# Mutating a nanobody against a bacterial DUF5615 protein

An arginine on a helix, paired with three acidic side chains of the starting nanobody, was the most distinctive residue of this site on a bacterial DUF5615 domain-containing protein. Near it lay an aspartate and a nonpolar patch of proline, phenylalanine and leucine.

Target sequence: MKLLFDHNLSPRLVDRLADMYPNSQHLFLISLDQADDLTVWEYARQSGFTVVTRDADFNELSILRGFPPKVIWIRYGNCSTRQIEEILRSHVEDIQAFDKNPDLGVLTLY

Starting nanobody: QVQLVESGGGMVQPGGSLRLSCAASGFIESIDYMSWVRRAPGKGPEWVSTISIRGGVKNYADSVKGRFTISRDNAKNTLYLQMNSLKPEDTALYYCAAFEDEPYKRHWGQGTQVTVSS

Predicted starting complex, target first:
């Protein structure tokens, strides 16, 4: 399972979570940080990423276009990069179950 | 200012190998990641590979995984891409990129051409 972090999350998450999510990437590092959401969506679909975001926009795309890609939606309020890392680590079993579930396209974490 | 200069491109037959280099100079202390990005004729940029400066992360696009190896020589501030088992679809202009996280800044080189043709 590999994660694609939205531009509202720190690129440092790629390095910090490499032990648990080793093939993950960030939009800034792959030069898609200025692309529209549909372009990002299609990239994630074709490349086999699960999108990680803090915004509702990708949840809306999931409703309109279905999955893949799947979306992890972090709905916590103001969070540091360390807190985001801890959320993704502590929910690893839920995230793995979500990845395998053919009926779910969005996992909301709060 | 950070300056990036790519080299090592050229023409090669399918199945061949090339090694790309990217020499970094200037104020490089704040660079956290470096990447290779390629642009095939008539296409937008395609990410190829990323390395963290500390060497803990090496990531590859699925299309190159197992064939390409990213590495860095810290003493020379030089990024490498070893490209093996080259295919015609690897034909592109290959760019080096360097990234600062705080503030978010991206630095580009000029690119080096790789052509894979029989």
């Amino acid at each position: 399972m590999k994660l694609l972090f939205d531009h509202n999350l720190s690129p440092r998450l790629v390095d910090r979570l490499a032990d648990m999510y080793p093939n993950s990437q960030h939009l800034f590092l792959i030069s898609l940080d200025q692309a529209d959401d549909l372009t990002v969506w299609e990239y994630a679909r074709q490349s086999g990423f699960t999108v990680v975001t803090r915004d509702a926009d990708f949840n809306e795309l999931s409703i309109l276009r279905g999955f893949p890609p799947k979306v992890i939606w972090i709905r916590y309020g103001n969070c540091s990069t360390r807190q985001i890392e801890e959320i993704l680590r502590s929910h690893v079993e839920d995230i793995q179950a979500f990845d395998k579930n053919p009926d779910l396209g969005v996992l909301t974490l709060y | 200012q950070v300056q990036l200069v790519e080299s090592g491109g050229g023409m090669v037959q399918p199945g061949g190998s090339l090694r790309l280099s990217c020499a970094a100079s200037g104020f490089i202390e704040s660079i956290d990641y470096m990447s290779w990005v390629r642009r095939a004729p008539g296409k937008g940029p395609e990410w190829v590979s990323t390395i963290s400066i500390r060497g803990g992360v090496k990531n590859y696009a699925d299309s190159v995984k197992g064939r390409f190896t990213i590495s860095r020589d810290n003493a020379k501030n030089t990024l490498y891409l070893q490209m093996n088992s080259l295919k015609p679809e690897d034909t592109a202009l290959y760019y080096c990129a360097a990234f600062e996280d705080e503030p978010y800044k991206r630095h580009w080189g000029q690119g080096t051409q790789v052509t894979v043709s029989s």

All structures were modeled, and each verdict on binding was predicted from a computed interface rather than measured. Numbering ran sequentially along each chain, not by an antibody scheme. Every candidate carried mutations in the template, the best nanobody up to that point.

(1) Mutating tyrosine 33 to phenylalanine gave a candidate that scored about level with the template. In CDR1, the tyrosine had packed against target Pro11, Asp15 and Leu29 and hydrogen-bonded to the backbone of the first two. Phenylalanine lost those bonds but added target Arg12 and Val14 as neighbors, so packing may have compensated for the hydroxyl. The template stood.

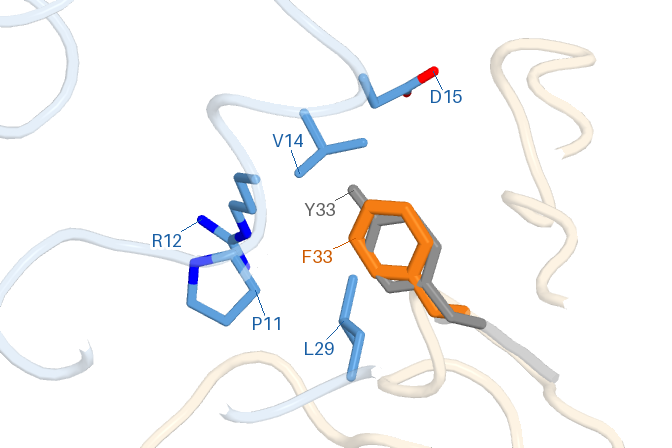
Tyrosine 33 (gray, old) to phenylalanine (orange, new), with target Pro11, Arg12, Val14, Asp15 and Leu29 in blue. In every panel, a dashed line is a polar contact in that particular model; only those that persist from model to model count as bonds in the text.

(2) Tyrosine 33 to threonine scored far below the template. The candidate could not be placed reliably on the target. Threonine also has a hydroxyl, but was probably too short to span target Pro11, Asp15 and Leu29 as the ring had.

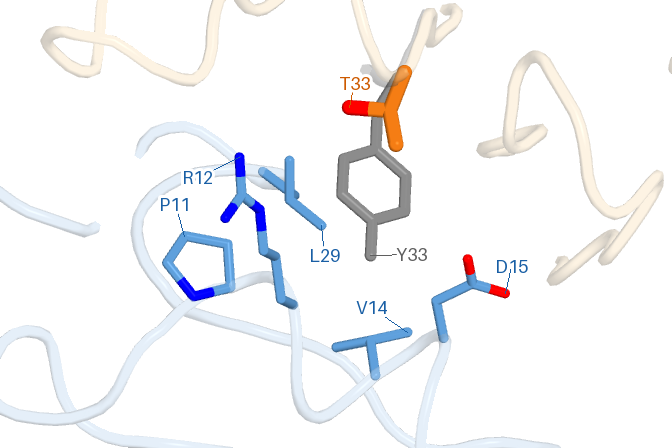
Tyrosine 33 to threonine, overlaid on the template's pose, near target Pro11, Asp15 and Leu29.

(3) Glutamate 102 to tyrosine left predicted binding about the same. This CDR3 residue gave up its salt bridge to target Arg12, and tyrosine found no lasting partner. The bridge seemed dispensable, perhaps because binder Asp32 and Asp101 also paired with that arginine. The mutation was not kept.

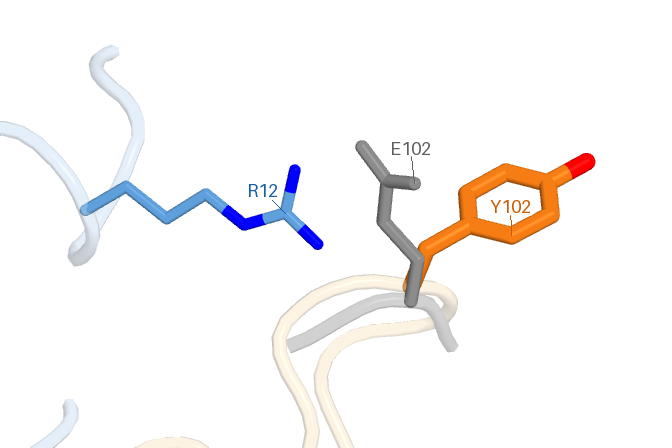
Glutamate 102 to tyrosine, with target Arg12.

(4) With glycine 55 to arginine and aspartate 101 to leucine, the nanobody was expected to be a stronger binder. In CDR2, Arg55 formed a salt bridge with target Asp15, where glycine had made no stable contact. In CDR3, position 101 traded a hydrogen bond to target Ser10 and a salt bridge to Arg12 for packing across Pro11, Arg12 and Phe28. Either the charge pair or the nonpolar cover could have helped, and both mutations entered the template.

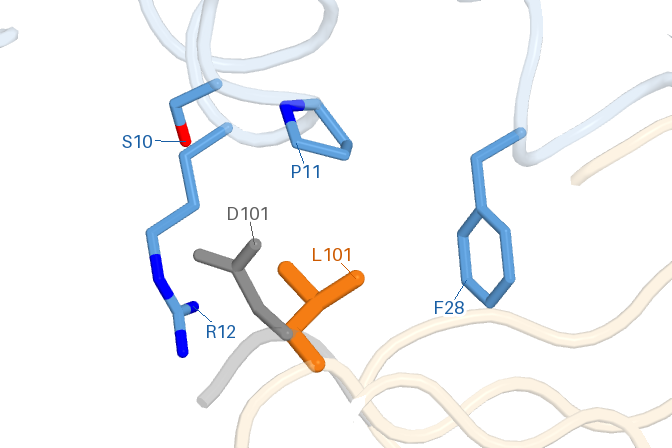
Aspartate 101 to leucine, with target Ser10, Pro11, Arg12 and Phe28.

(5) Serine 35 to tryptophan, together with arginine 106 to glutamate, scored far below the template. No dependable complex emerged. Ser35 had only grazed target Leu29, and tryptophan may not have fitted there. Arg106 had contacted target Phe28 and paired with target Asp33, which glutamate would tend to repel.

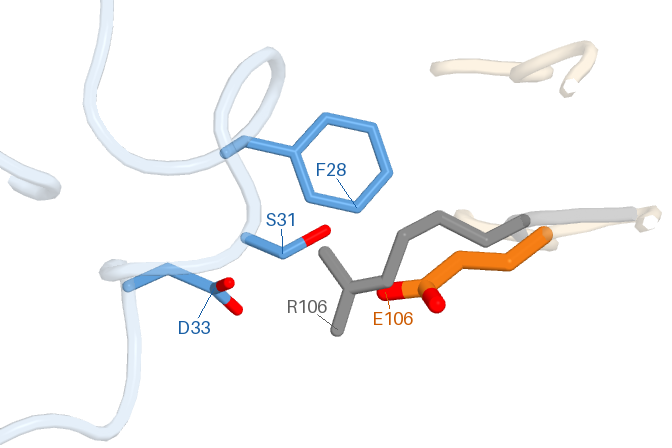
Arginine 106 to glutamate, overlaid on the template's pose, near target Phe28, Ser31 and Asp33.

(6) A candidate combining serine 52 to leucine, glutamate 102 to aspartate and lysine 105 to glycine was expected to be a much weaker binder. Its placement was uncertain. Ser52 had rested against target Asp15, while the other two only brushed target Arg12 and Phe28. Leucine may have crowded the aspartate, or glycine may have loosened CDR3.

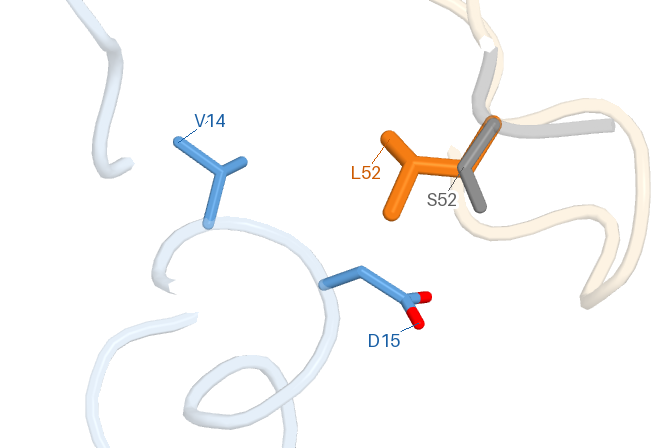
Serine 52 to leucine, with target Val14 and Asp15.

(7) Tyrosine 33 to phenylalanine, tyrosine 104 to leucine and arginine 106 to threonine together scored above the template. Phe33 lost the tyrosine's hydrogen bonds and lay against target Pro11, Val14, Asp15 and Leu29. Leu104 kept the contacts with target Pro11 and Phe28, while Thr106 surrendered the bridge to target Asp33 and scarcely reached Phe28. Elsewhere, binder Ser52 gained a hydrogen bond to target Asp15, and binder Glu102 a salt bridge to target Arg12. The loops may have settled more comfortably, though no single mutation could be credited. All three were carried forward.

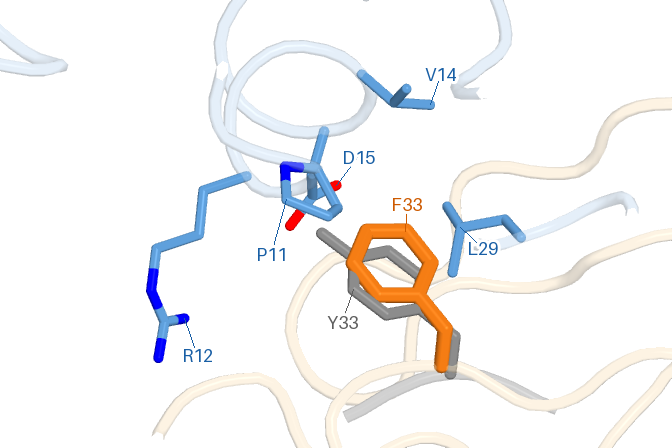
Tyrosine 33 to phenylalanine, with target Pro11, Val14, Asp15 and Leu29.

(8) With serine 35 to arginine, valine 57 to isoleucine and glutamate 100 to tyrosine, the candidate scored far below the template. It had no trustworthy binding geometry. Val57 had sat against target Ala18, while Ser35 and Glu100 had skimmed target Leu29 and Phe28, respectively. Every replacement was larger, which made crowding plausible.

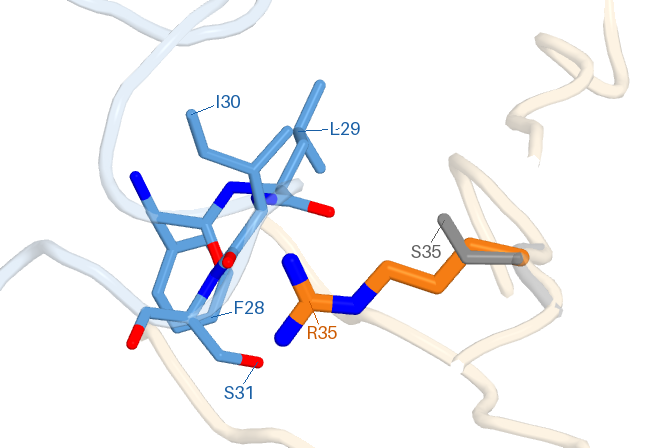
Serine 35 to arginine, overlaid on the template's pose, near target Phe28, Leu29 and Ile30.

(9) Returning phenylalanine 33 to tyrosine scored on a par with the template. The ring kept all four target neighbors and added hydrogen bonds to the backbone of Pro11 and Asp15. Such bonds may only repay the cost of taking a hydroxyl out of water. The tie also suggested that candidate 7 owed its gain to position 104, 106 or both. Phe33 stayed.

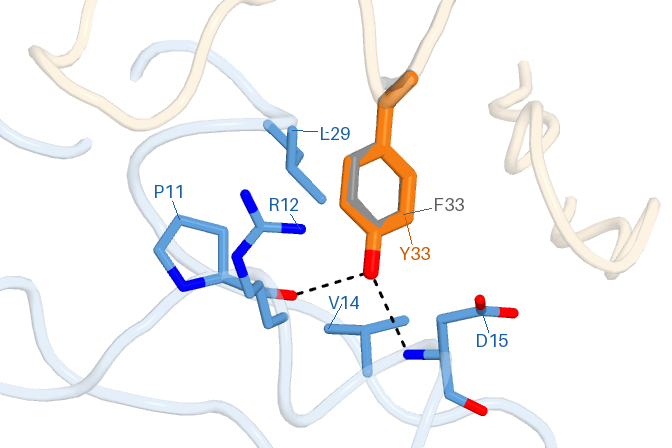
Phenylalanine 33 to tyrosine, with target Pro11, Val14, Asp15 and Leu29.

(10) Serine 35 to glutamate plus arginine 54 to tyrosine was expected to make a far weaker binder. Replacing Arg54 removed a positive charge close to target Arg12, yet no convincing arrangement was found. Suspicion fell again on a larger residue at position 35, beside target Leu29, although that change was not isolated.

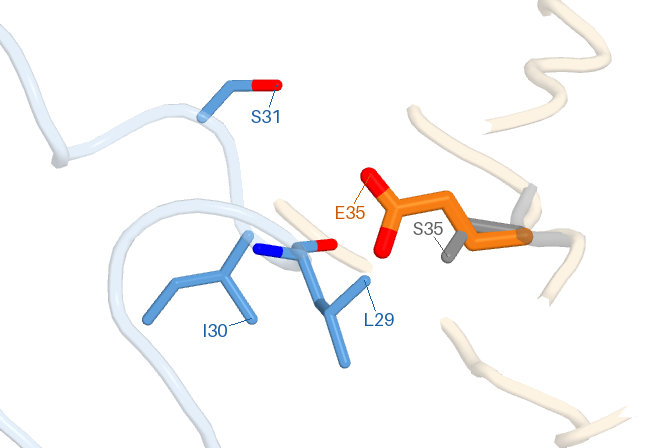
Serine 35 to glutamate, overlaid on the template's pose, near target Leu29, Ile30 and Ser31.

(11) Reverting leucine 101 to aspartate scored far below the template. Aspartate recovered its bonds to target Ser10 and Arg12 but lost contact with Phe28. Salt bridges from binder Asp62 to target Lys2 and from binder Glu102 to target Arg12 also disappeared. This single mutation showed the value of Leu101 in this template, probably as a nonpolar cover for target Pro11 and Phe28.

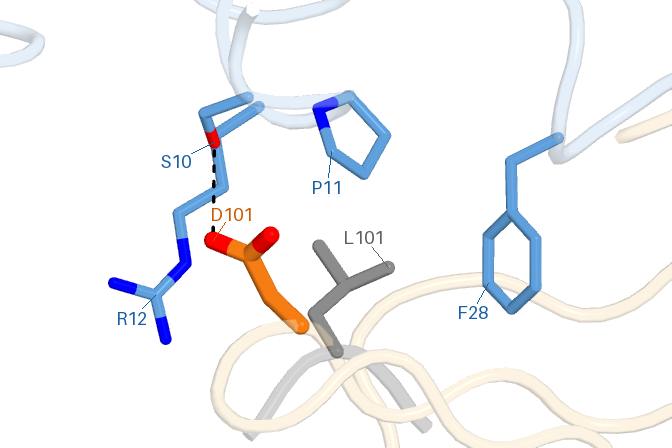
Leucine 101 to aspartate, with target Ser10, Pro11, Arg12 and Phe28.

(12) The pairing of arginine 54 to proline with leucine 101 to tyrosine was expected to yield a much weaker binder. The complex was too uncertain to interpret. Tyrosine may have been too bulky for leucine's place among target Pro11, Arg12 and Phe28, or proline may have distorted CDR2.

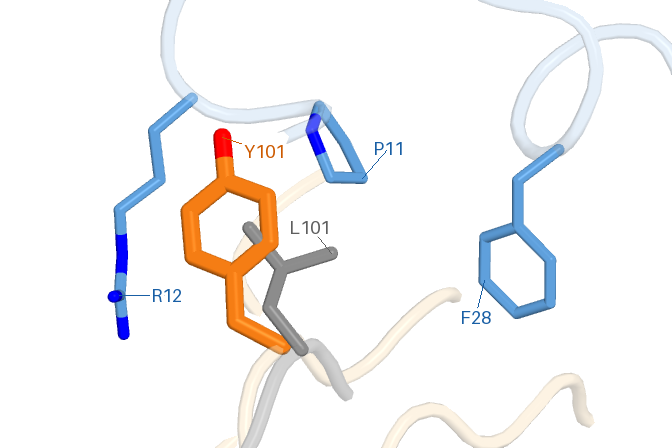
Leucine 101 to tyrosine, with target Pro11, Arg12 and Phe28.

(13) Leucine 101 to lysine scored far below the template and gave no reliable pose. Lysine would have brought positive charge beside target Arg12 and onto a nonpolar patch. With aspartate also disfavored, the position appeared to suit neither charge.

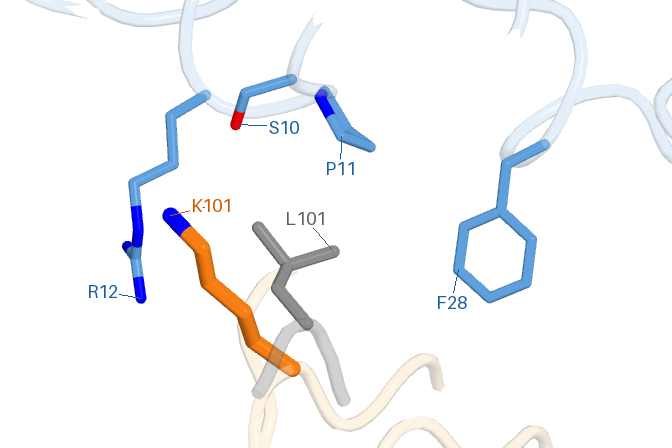
Leucine 101 to lysine, overlaid on the template's pose, near target Pro11, Arg12 and Phe28.

(14) Changing phenylalanine 99 to histidine gave a candidate expected to be a stronger binder, and it became the template. Both rings at this CDR3 position lay against target Phe28 and Leu29. Histidine is smaller and more polar, but the unchanged contacts did not explain the gain.

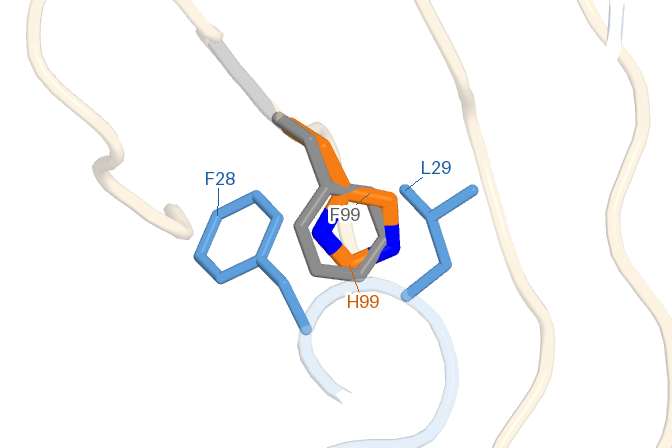
Phenylalanine 99 to histidine, with target Phe28 and Leu29.

(15) Aspartate 32 to glycine, glutamate 102 to threonine and leucine 104 to phenylalanine jointly scored far below the template. The nanobody's position could not be settled. Both acids that paired with target Arg12 were gone, which may have cost more than losing one in candidate 3. A larger ring against target Pro11 and Phe28 could also have contributed.

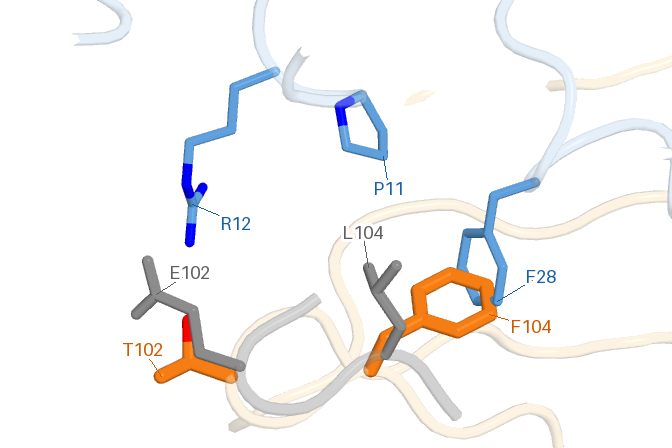
Leucine 104 to phenylalanine and glutamate 102 to threonine, overlaid on the template's pose, near target Pro11, Arg12 and Phe28.

(16) Isoleucine 28 to valine scored roughly even with the template and was not adopted. Neither side chain at this CDR1 position held a contact with the target, consistent with a neutral result.

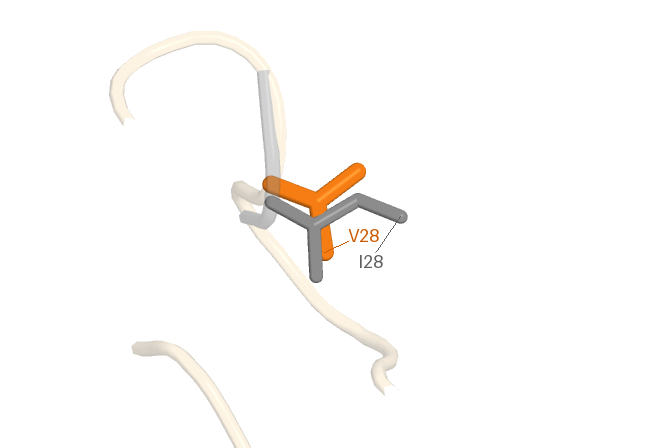
Isoleucine 28 to valine, with no target residue close enough to draw.

(17) After mutation of phenylalanine 33 to methionine, a far weaker binder was expected. Methionine retained target Val14 and Leu29 but lost Pro11 and Asp15. Being hydrophobic was apparently not enough, as the flexible chain covered less of the site than the flat ring.

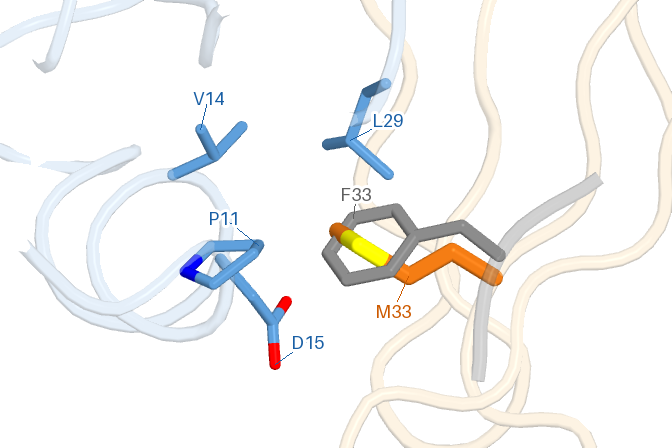
Phenylalanine 33 to methionine, with target Pro11, Val14, Asp15 and Leu29.

(18) Serine 52 to arginine scored far below the template, with no credible docked structure. Serine had packed against target Asp15 and hydrogen-bonded to it. Arginine offered a complementary charge, but probably lacked room at such close range.

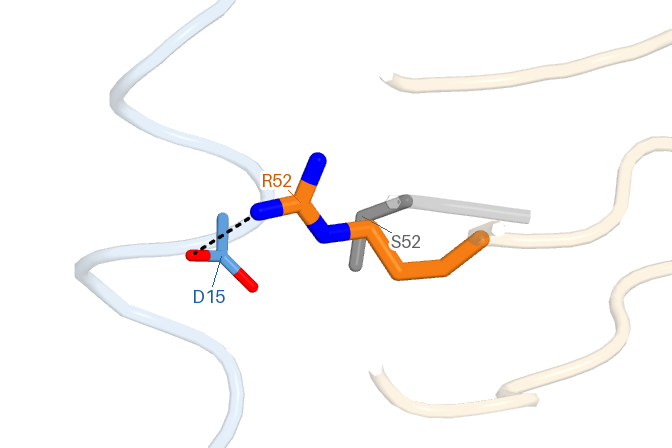
Serine 52 to arginine, with target Asp15.

(19) Phenylalanine 33 to isoleucine, combined with asparagine 59 to threonine, was expected to give a much weaker binder. Ile33 touched only target Leu29, whereas Thr59 in CDR2 stayed against target Asn23 and added a hydrogen bond to Gln25. Given candidates 2 and 17, the missing ring was the likelier cause.

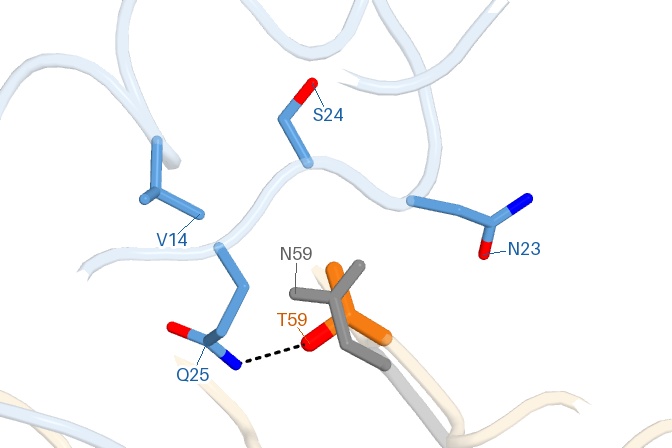
Asparagine 59 to threonine, with target Val14, Asn23, Ser24 and Gln25.

The best design was candidate 14, which differed from the start by Phe33, Arg55, His99, Leu101, Leu104 and Thr106. It scored far above the starting nanobody, and its interface was predicted with moderate confidence.

Final sequence: QVQLVESGGGMVQPGGSLRLSCAASGFIESIDFMSWVRRAPGKGPEWVSTISIRRGVKNYADSVKGRFTISRDNAKNTLYLQMNSLKPEDTALYYCAAHELEPLKTHWGQGTQVTVSS

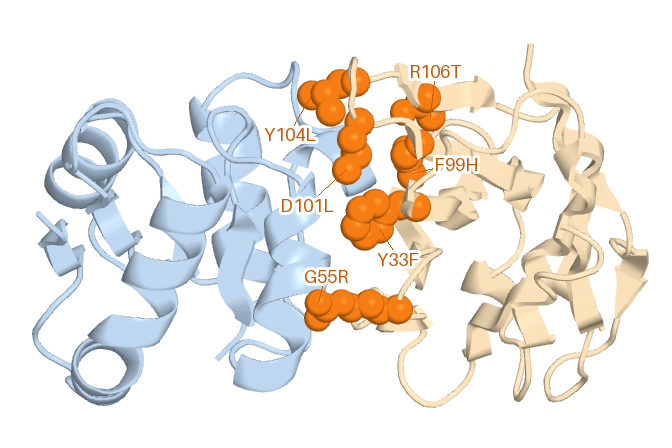
The final complex, with the target in pale blue, the binder in pale orange and the mutated side chains as orange spheres.

The predictions favored a binder that covered the target's nonpolar patch. Binder position 33 called for an aromatic ring, phenylalanine or tyrosine, across target Pro11, Val14, Asp15 and Leu29. Leucine was preferred at 101, accompanied by Leu104 over target Pro11 and Phe28, and histidine was preferred to phenylalanine at 99, against target Phe28 and Leu29. Around this center, the best design set Ser52 and Arg55 against target Asp15, although Arg55 ended with packing alone. It also paired Asp32 and Glu102 with target Arg12, and Asp62 with target Lys2.

The predictions disfavored nonaromatic residues at binder position 33, either charge at 101 and bulk at 52. Larger residues at 35 and the loss of both acids facing target Arg12 also looked risky, though these were seen only alongside other mutations. An added hydrogen bond or salt bridge did not make up for lost packing on the central patch.